# A minibinder against a Streptomyces helicase

A tyrosine on one of the target's strands stood out at this site, with side chains from two binder strands and a helix gathered around it. The target was a DEAD/DEAH box helicase family protein from an unclassified Streptomyces, possibly a single domain of it.

Target sequence: MATTTRLRPAATAPASASRLKTRLRGGQQIAVDTSASSFIEGYRRVSVYMATGTGKTLVALHIVQETAPEGASLVAVPSLRLLEQTAAKWHSEGRPGRYLGVCSSDQPADPYLAGILTMVDTADDLAQQAADAQGPLNVFCTYNSLDKVVEAHRDFHLPRWDVVVVAR

Starting 88-residue minibinder: MKPKIIIIEEEEEDEEFTEEEEEEMKEEAEEVFEKLEEKIKELVDDPPEDFKFGELTPNTFSLISGGEVTIFKSVELALNFLKKLLNQ

This is the structural model for those sequences.
Amino acid sequence: MATTTRLRPAATAPASASRLKTRLRGGQQIAVDTSASSFIEGYRRVSVYMATGTGKTLVALHIVQETAPEGASLVAVPSLRLLEQTAAKWHSEGRPGRYLGVCSSDQPADPYLAGILTMVDTADDLAQQAADAQGPLNVFCTYNSLDKVVEAHRDFHLPRWDVVVVAR
Amino acid sequence: MKPKIIIIEEEEEDEEFTEEEEEEMKEEAEEVFEKLEEKIKELVDDPPEDFKFGELTPNTFSLISGGEVTIFKSVELALNFLKKLLNQ
């Protein structure tokens, strides 16, 4: 029935990327602006190549918040450590909505994420938690667990993403 | 509507370069890109309209290829990517 239904934002949620805590520096902001403009022009895929340690998590967050402030985002990462670091950074910066992590662990190790990031390890549970979310949806998934996201779409009616981020 | 797809790559950049070295890398990147254009022209009569490389602002470069936009936050990253593409 509603496999393509987008999650609705909360009626009182702020609507602007300018609400994020950290203001980007010039080159970072240019990458964000170019990405957003490219999506407006009709491109659907943008790659950003950056030096290690120069803020890829923050750049990705700003692109997502600028281009899908109320939307559902999937963030694919290579490891549980990066999953938790990314989720913690996005939340502390003020990205609104529900935070879900897809991995085999049942609780986050980072104490900041206690009560913030819900870990799921099956496609059924992912789809149920996503359906119960109010407002924007933020799902962080290790590469090893992406098959559960695919299964959730196929078998449990997980809705479409507005933005997919692949962090390499 | 199709989702927006963002790919974020981090690569090691272990050396600091002088302005002269950066300018040499820009010239080399332009030369590598020109070689890529020539290869494409030899394969088809009309090269793809979406094949462009250039500097957006100091130290930020874009490559448009195959309906995708790739943004590089340094000339070293751009040059290394273009060299890999030329050698395919």

All structures and binding effects described here were computed, and none is an experimental observation.

That tyrosine was Y49. The binder's first strand, residues 4 to 11, paired through backbone hydrogen bonds with target segments R44 to T52 and D162 to R168. Its fourth strand, residues 68 to 72, ran along target R45 to Y49. Each variant was made from the running best and compared with it, and only improvements were carried forward. Replacements always refer to the binder.

## K2R/E10Q

Loop residue K2 touched target R44, while E10 lay against target A51, T52 and K56 and hydrogen-bonded to the G53 backbone. Computed binding stayed about the same. R2 only grazed R44 and Q10 lost the G53 bond, suggesting that neither interaction was essential.

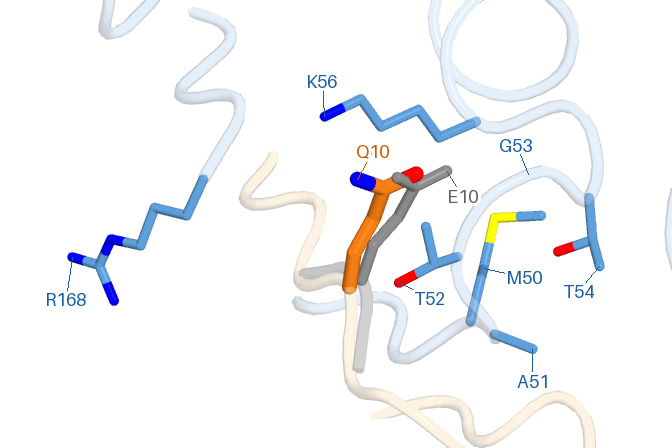
E10Q, with the old side chain gray, the new one orange, and target residues including T52, G53 and K56 blue. These views use one predicted model apiece and draw its polar contacts as dashes; the discussion ignores those that don't recur across predictions.

## E9Q/E68D

E9 rested on target Y49 and formed a salt bridge with R168, and E68 formed one with target R45. The pair was computed to be neutral. Q9 hydrogen-bonded to R168 and the shorter D68 kept its bridge, so the polar partners probably remained satisfied.

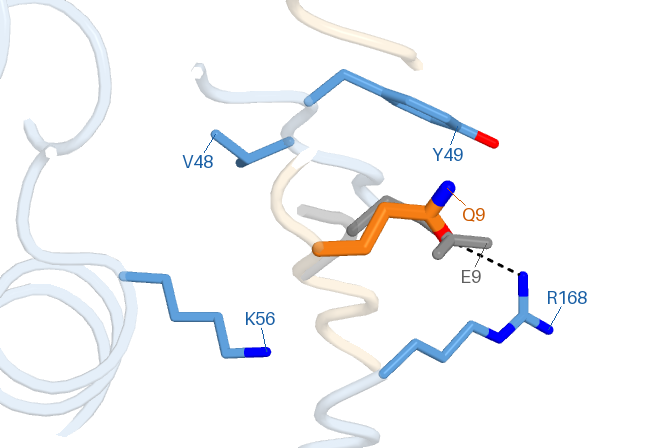
E9Q beside target V48, Y49, K56 and R168.

## E9Q

Here E9, the partner of target R168, was replaced alone. Computed binding hardly moved. Q9 kept the backbone pairing with target V48 and M50, and a neutral hydrogen bond apparently served about as well as the salt bridge.

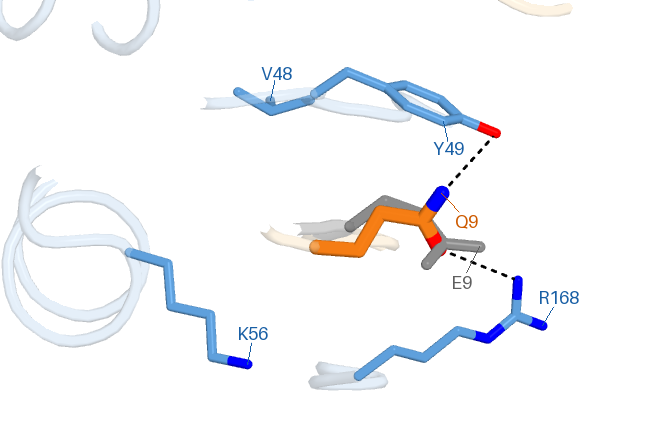
E9Q with target Y49 and R168 among its neighbors.

## K4R/I5M

K4 lay against target F39, T67 and V163, near the like-charged R44, and I5 touched target R45. There was no clear change in computed binding. R4 exchanged its V163 contact for hydrogen bonds to the target backbone at T67 and D162, while M5 stayed on R45. Preserved strand pairing may explain the tolerance.

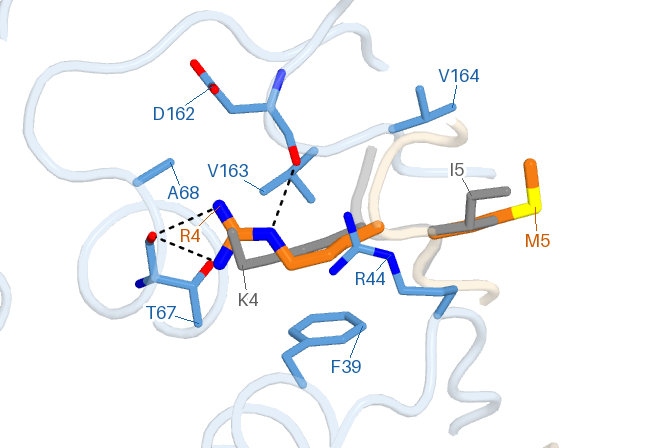
K4R/I5M near target F39, R44, T67 and D162.

## G67R/F72N

Loop residue G67 brushed target Y43, and F72 sat against target Y49. Computed binding went down. The variant could not be placed reliably, leaving its contacts unknown. Losing either aromatic packing or glycine's backbone freedom could have been responsible.

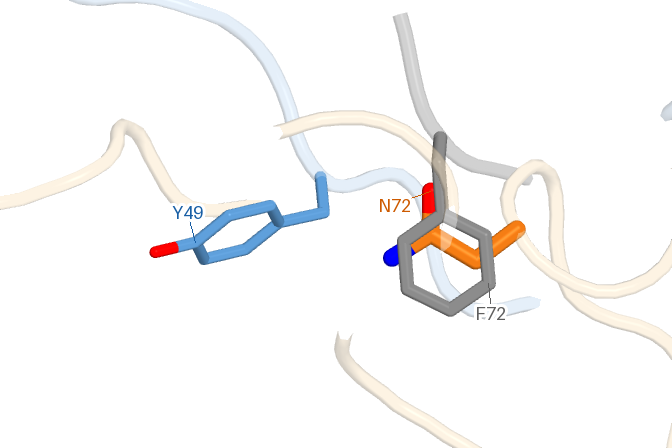
F72N beside target Y49.

## I71L

In the fourth strand, I71 contacted target T34 and V48. Its replacement left computed binding essentially level. L71 retained those neighbors and added target A31, suggesting room for either aliphatic shape.

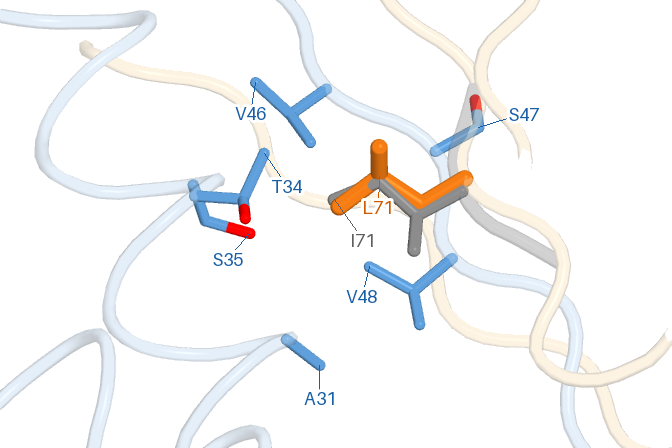
I71L among target A31, T34, S35 and V48.

## T57L

T57, in the second strand, leaned on I30 of a target helix. This replacement was computed to make little difference. Leucine touched the same residue, so its extra hydrophobic surface seemingly found nothing more to cover.

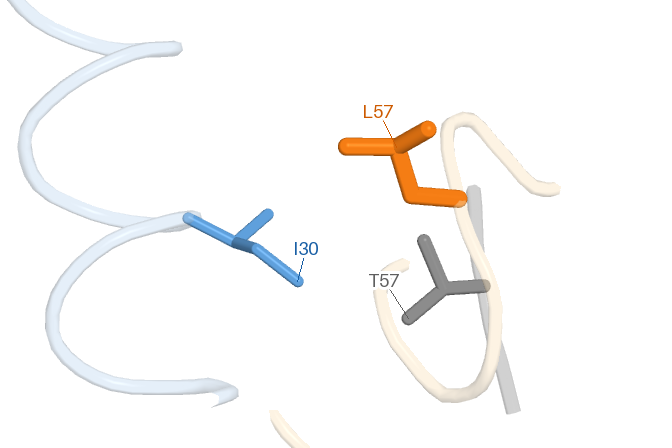
T57L next to target I30.

## K4F/V69Y

K4 reached target F39, T67 and V163, while V69 met target Y43 and paired with the R45 and S47 backbone. The combination was computed to be unfavorable, and no dependable arrangement emerged. A bulky ring may have crowded either strand, but the two effects could not be separated.

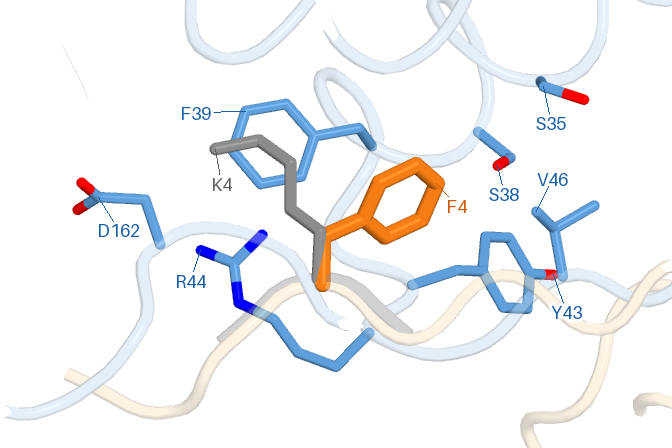
K4F with target F39, Y43, R44 and D162.

## E9L/E11D

E9 bridged to target R168, and the E11 backbone bonded to target M50 and T52. Computed binding fell, and the complex was too uncertain to interpret. Since E9Q had been tolerated, lost charge alone was an unlikely cause. Leucine's inability to form side-chain hydrogen bonds, or aspartate's poor strand propensity, may have mattered.

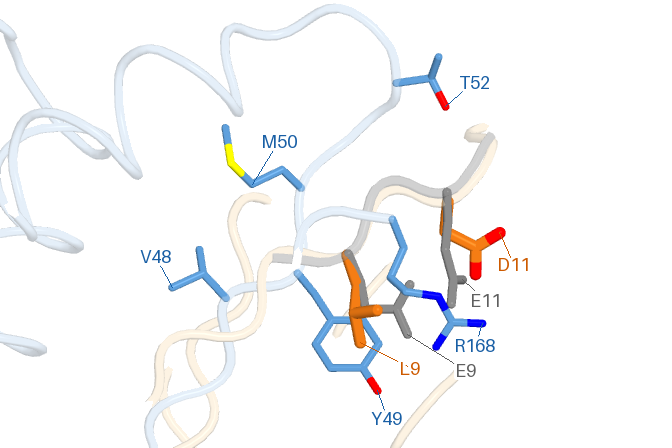
E9L/E11D near target Y49, M50, T52 and R168.

## I6L/I8M

On the same face of the first strand, I6 touched target F39, I63, V163 and V165, and I8 touched target V48, K56 and A60. Computed binding went up, making this variant the running best.

L6 traded F39 and V163 for target V46 and A60. M8 kept its neighbors and also reached V59 in the target helix. Neither leucine nor methionine branches at the beta carbon, which may have let them settle better into this largely hydrophobic surface while the backbone pairing held. Neither replacement was tested alone.

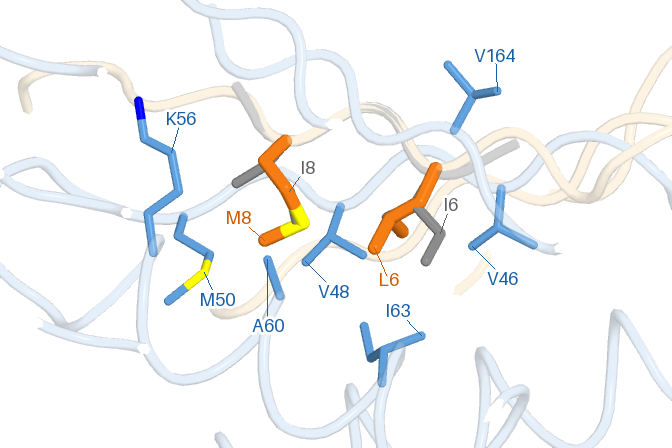
I6L/I8M among target V46, V48, K56, A60 and I63.

## E11Q/L77Y

E11 paired with target M50 and T52, while L77, in the binder's second helix, touched target Y49 and M50. Together the replacements lowered computed binding. Q11 gained contact with Y49 and Y77 hydrogen-bonded to the target A51 backbone, but binder E13 lost A51 and binder T60 lost target I30. These mixed changes did not clearly explain the decline.

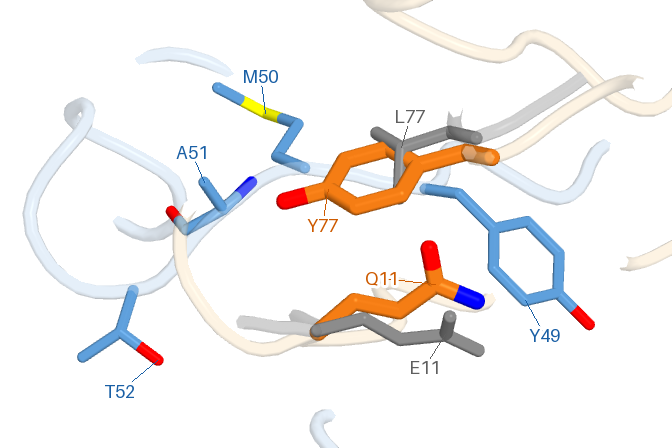
E11Q/L77Y beside target Y49, M50, A51 and T52.

## P3Y/E12T

In the loops flanking the first strand, P3 skimmed target R44, W161, D162 and V164, and E12 scarcely reached target T52. Computed binding held steady. Y3 settled against W161 and V164 while T12 remained peripheral, so added packing at this edge apparently offered little.

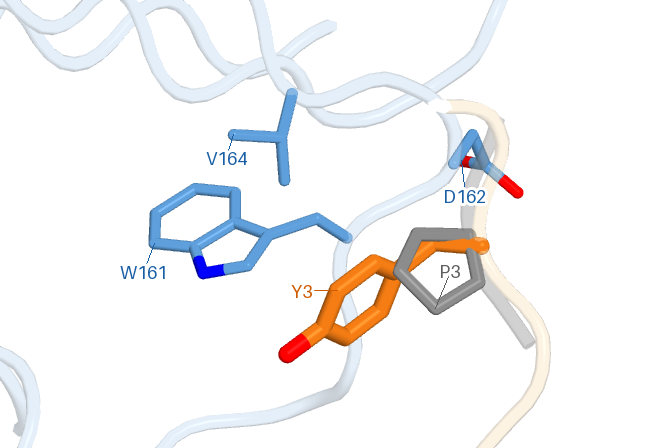
P3Y near target W161, D162 and V164.

## I7T

I7 lay among target R45, S47 and R168. Threonine was computed to be favorable, and I7T joined I6L/I8M in the running best.

T7 kept S47, R168 and the backbone bonds to target V46 and V48, but no longer touched R45. Elsewhere, binder M1 regained a backbone bond to target R160, and binder E68 lost its bridge to R45. Threonine keeps the beta branching that suits a strand, and its smaller, polar side chain plausibly fitted these polar neighbors better, although it showed no new hydrogen bond.

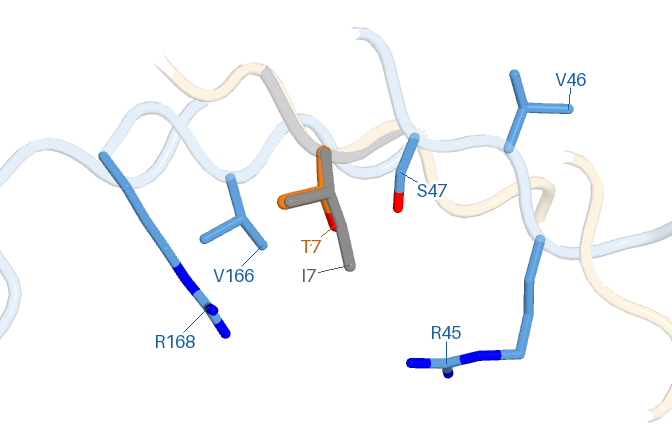
I7T among target R45, S47, V166 and R168.

## F72N/K73R

F72 covered target Y49, and the adjacent loop residue K73 touched target G27 and M50. Computed binding dropped sharply, with no trustworthy placement of the binder. F72N had now appeared in two unfavorable pairs, which cast suspicion on losing the ring without isolating it.

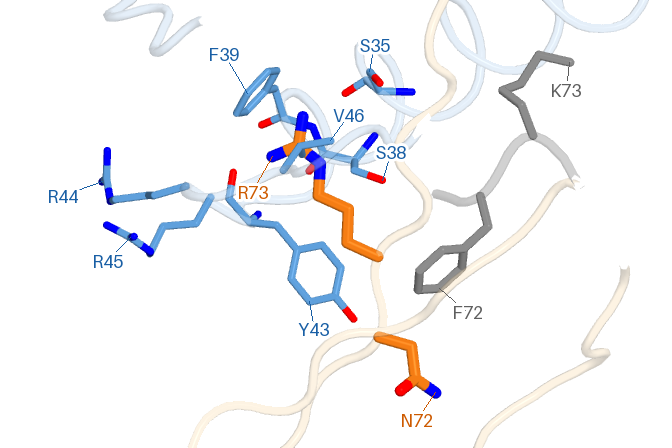
F72N/K73R, overlaid on the earlier design's pose, with target S38, F39, Y43 and R45.

## M1Y/L6K

The M1 backbone bonded to target R160, and L6 nestled among target V46, A60, I63 and V165. This variant was computed to be strongly unfavorable. Its binding geometry was unresolved, but putting lysine's charge among hydrophobic residues seemed a likelier cause than altering the terminus.

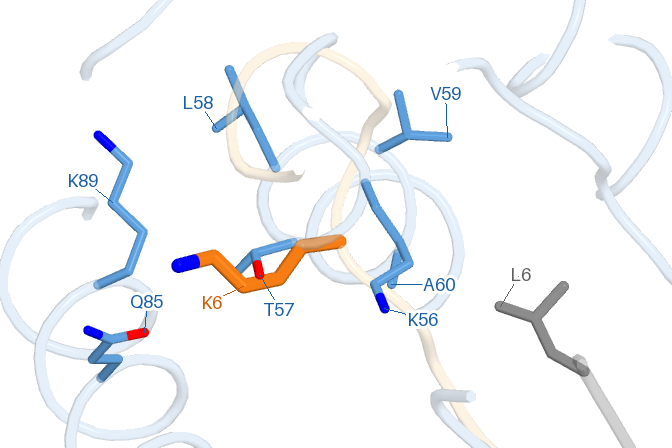
L6K, overlaid on the earlier design's pose, with target K56, V59 and A60.

## E9Y

E9 still touched target Y49 and bridged to R168. Computed binding was much as before. Y9 lost the salt bridge but lay against target S47, Y49 and R168, so ring packing may have compensated.

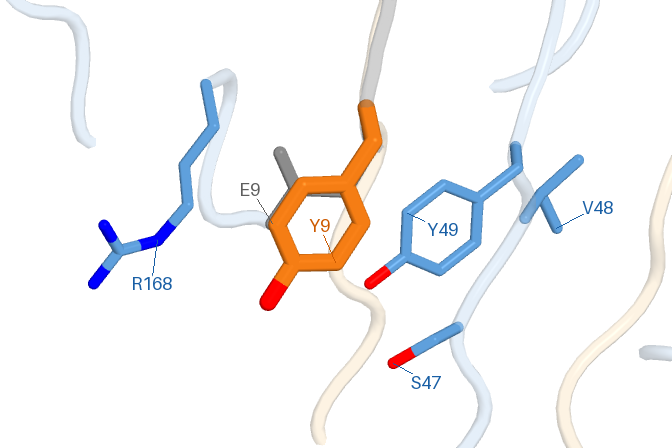
E9Y beside target S47, V48, Y49 and R168.

## T70H/K73L

T70 contacted target S47 and Y49, while K73 touched target G27 and M50 and paired with the Y49 backbone. Computed binding rose markedly, and both replacements entered the running best.

H70 gave up S47 but hydrogen-bonded to Y49 as well as lying against it. L73 kept the earlier contacts and added target Q28. Histidine may have supplied a well-placed polar partner for the tyrosine, and leucine an uncharged surface beside M50, but their separate contributions remained unknown.

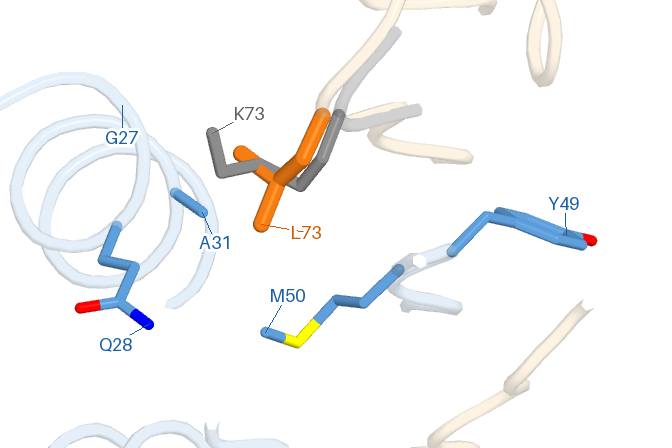
K73L among target G27, Q28, A31, Y49 and M50.

## The design carrying I6L/I7T/I8M/T70H/K73L

The overall best design had a confidently predicted interface and computed binding far above that of the start.

Final sequence: MKPKILTMEEEEEDEEFTEEEEEEMKEEAEEVFEKLEEKIKELVDDPPEDFKFGELTPNTFSLISGGEVHIFLSVELALNFLKKLLNQ

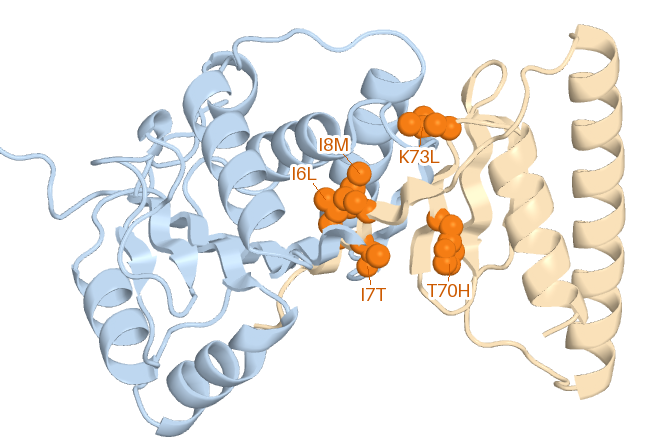
The final complex, with the target pale blue, the binder pale orange, and side chains that differ from the start as orange spheres.

## What this target wants from a binder

The predictions favored an interface carried by backbone pairing along binder positions 4 to 11 and 69 to 73. In the first strand, they favored alternating chemistry: hydrophobic leucine and methionine at 6 and 8 toward target V46, V59, A60 and I63, with a small polar threonine at 7 toward target S47 and R168. Around target Y49 and M50, the preferred combination was a hydrogen-bonding histidine at 70, an aromatic ring at 72, and leucines at 73 and 77.

Binder position 9 accepted glutamate, glutamine or tyrosine, and 71 accepted isoleucine or leucine. The predictions argued most strongly against a charge at 6 and loss of the ring at 72, and also against aromatics at 4 and 69 or replacing E11. Each of those warnings came from paired replacements, so the blame on any one position remained an inference.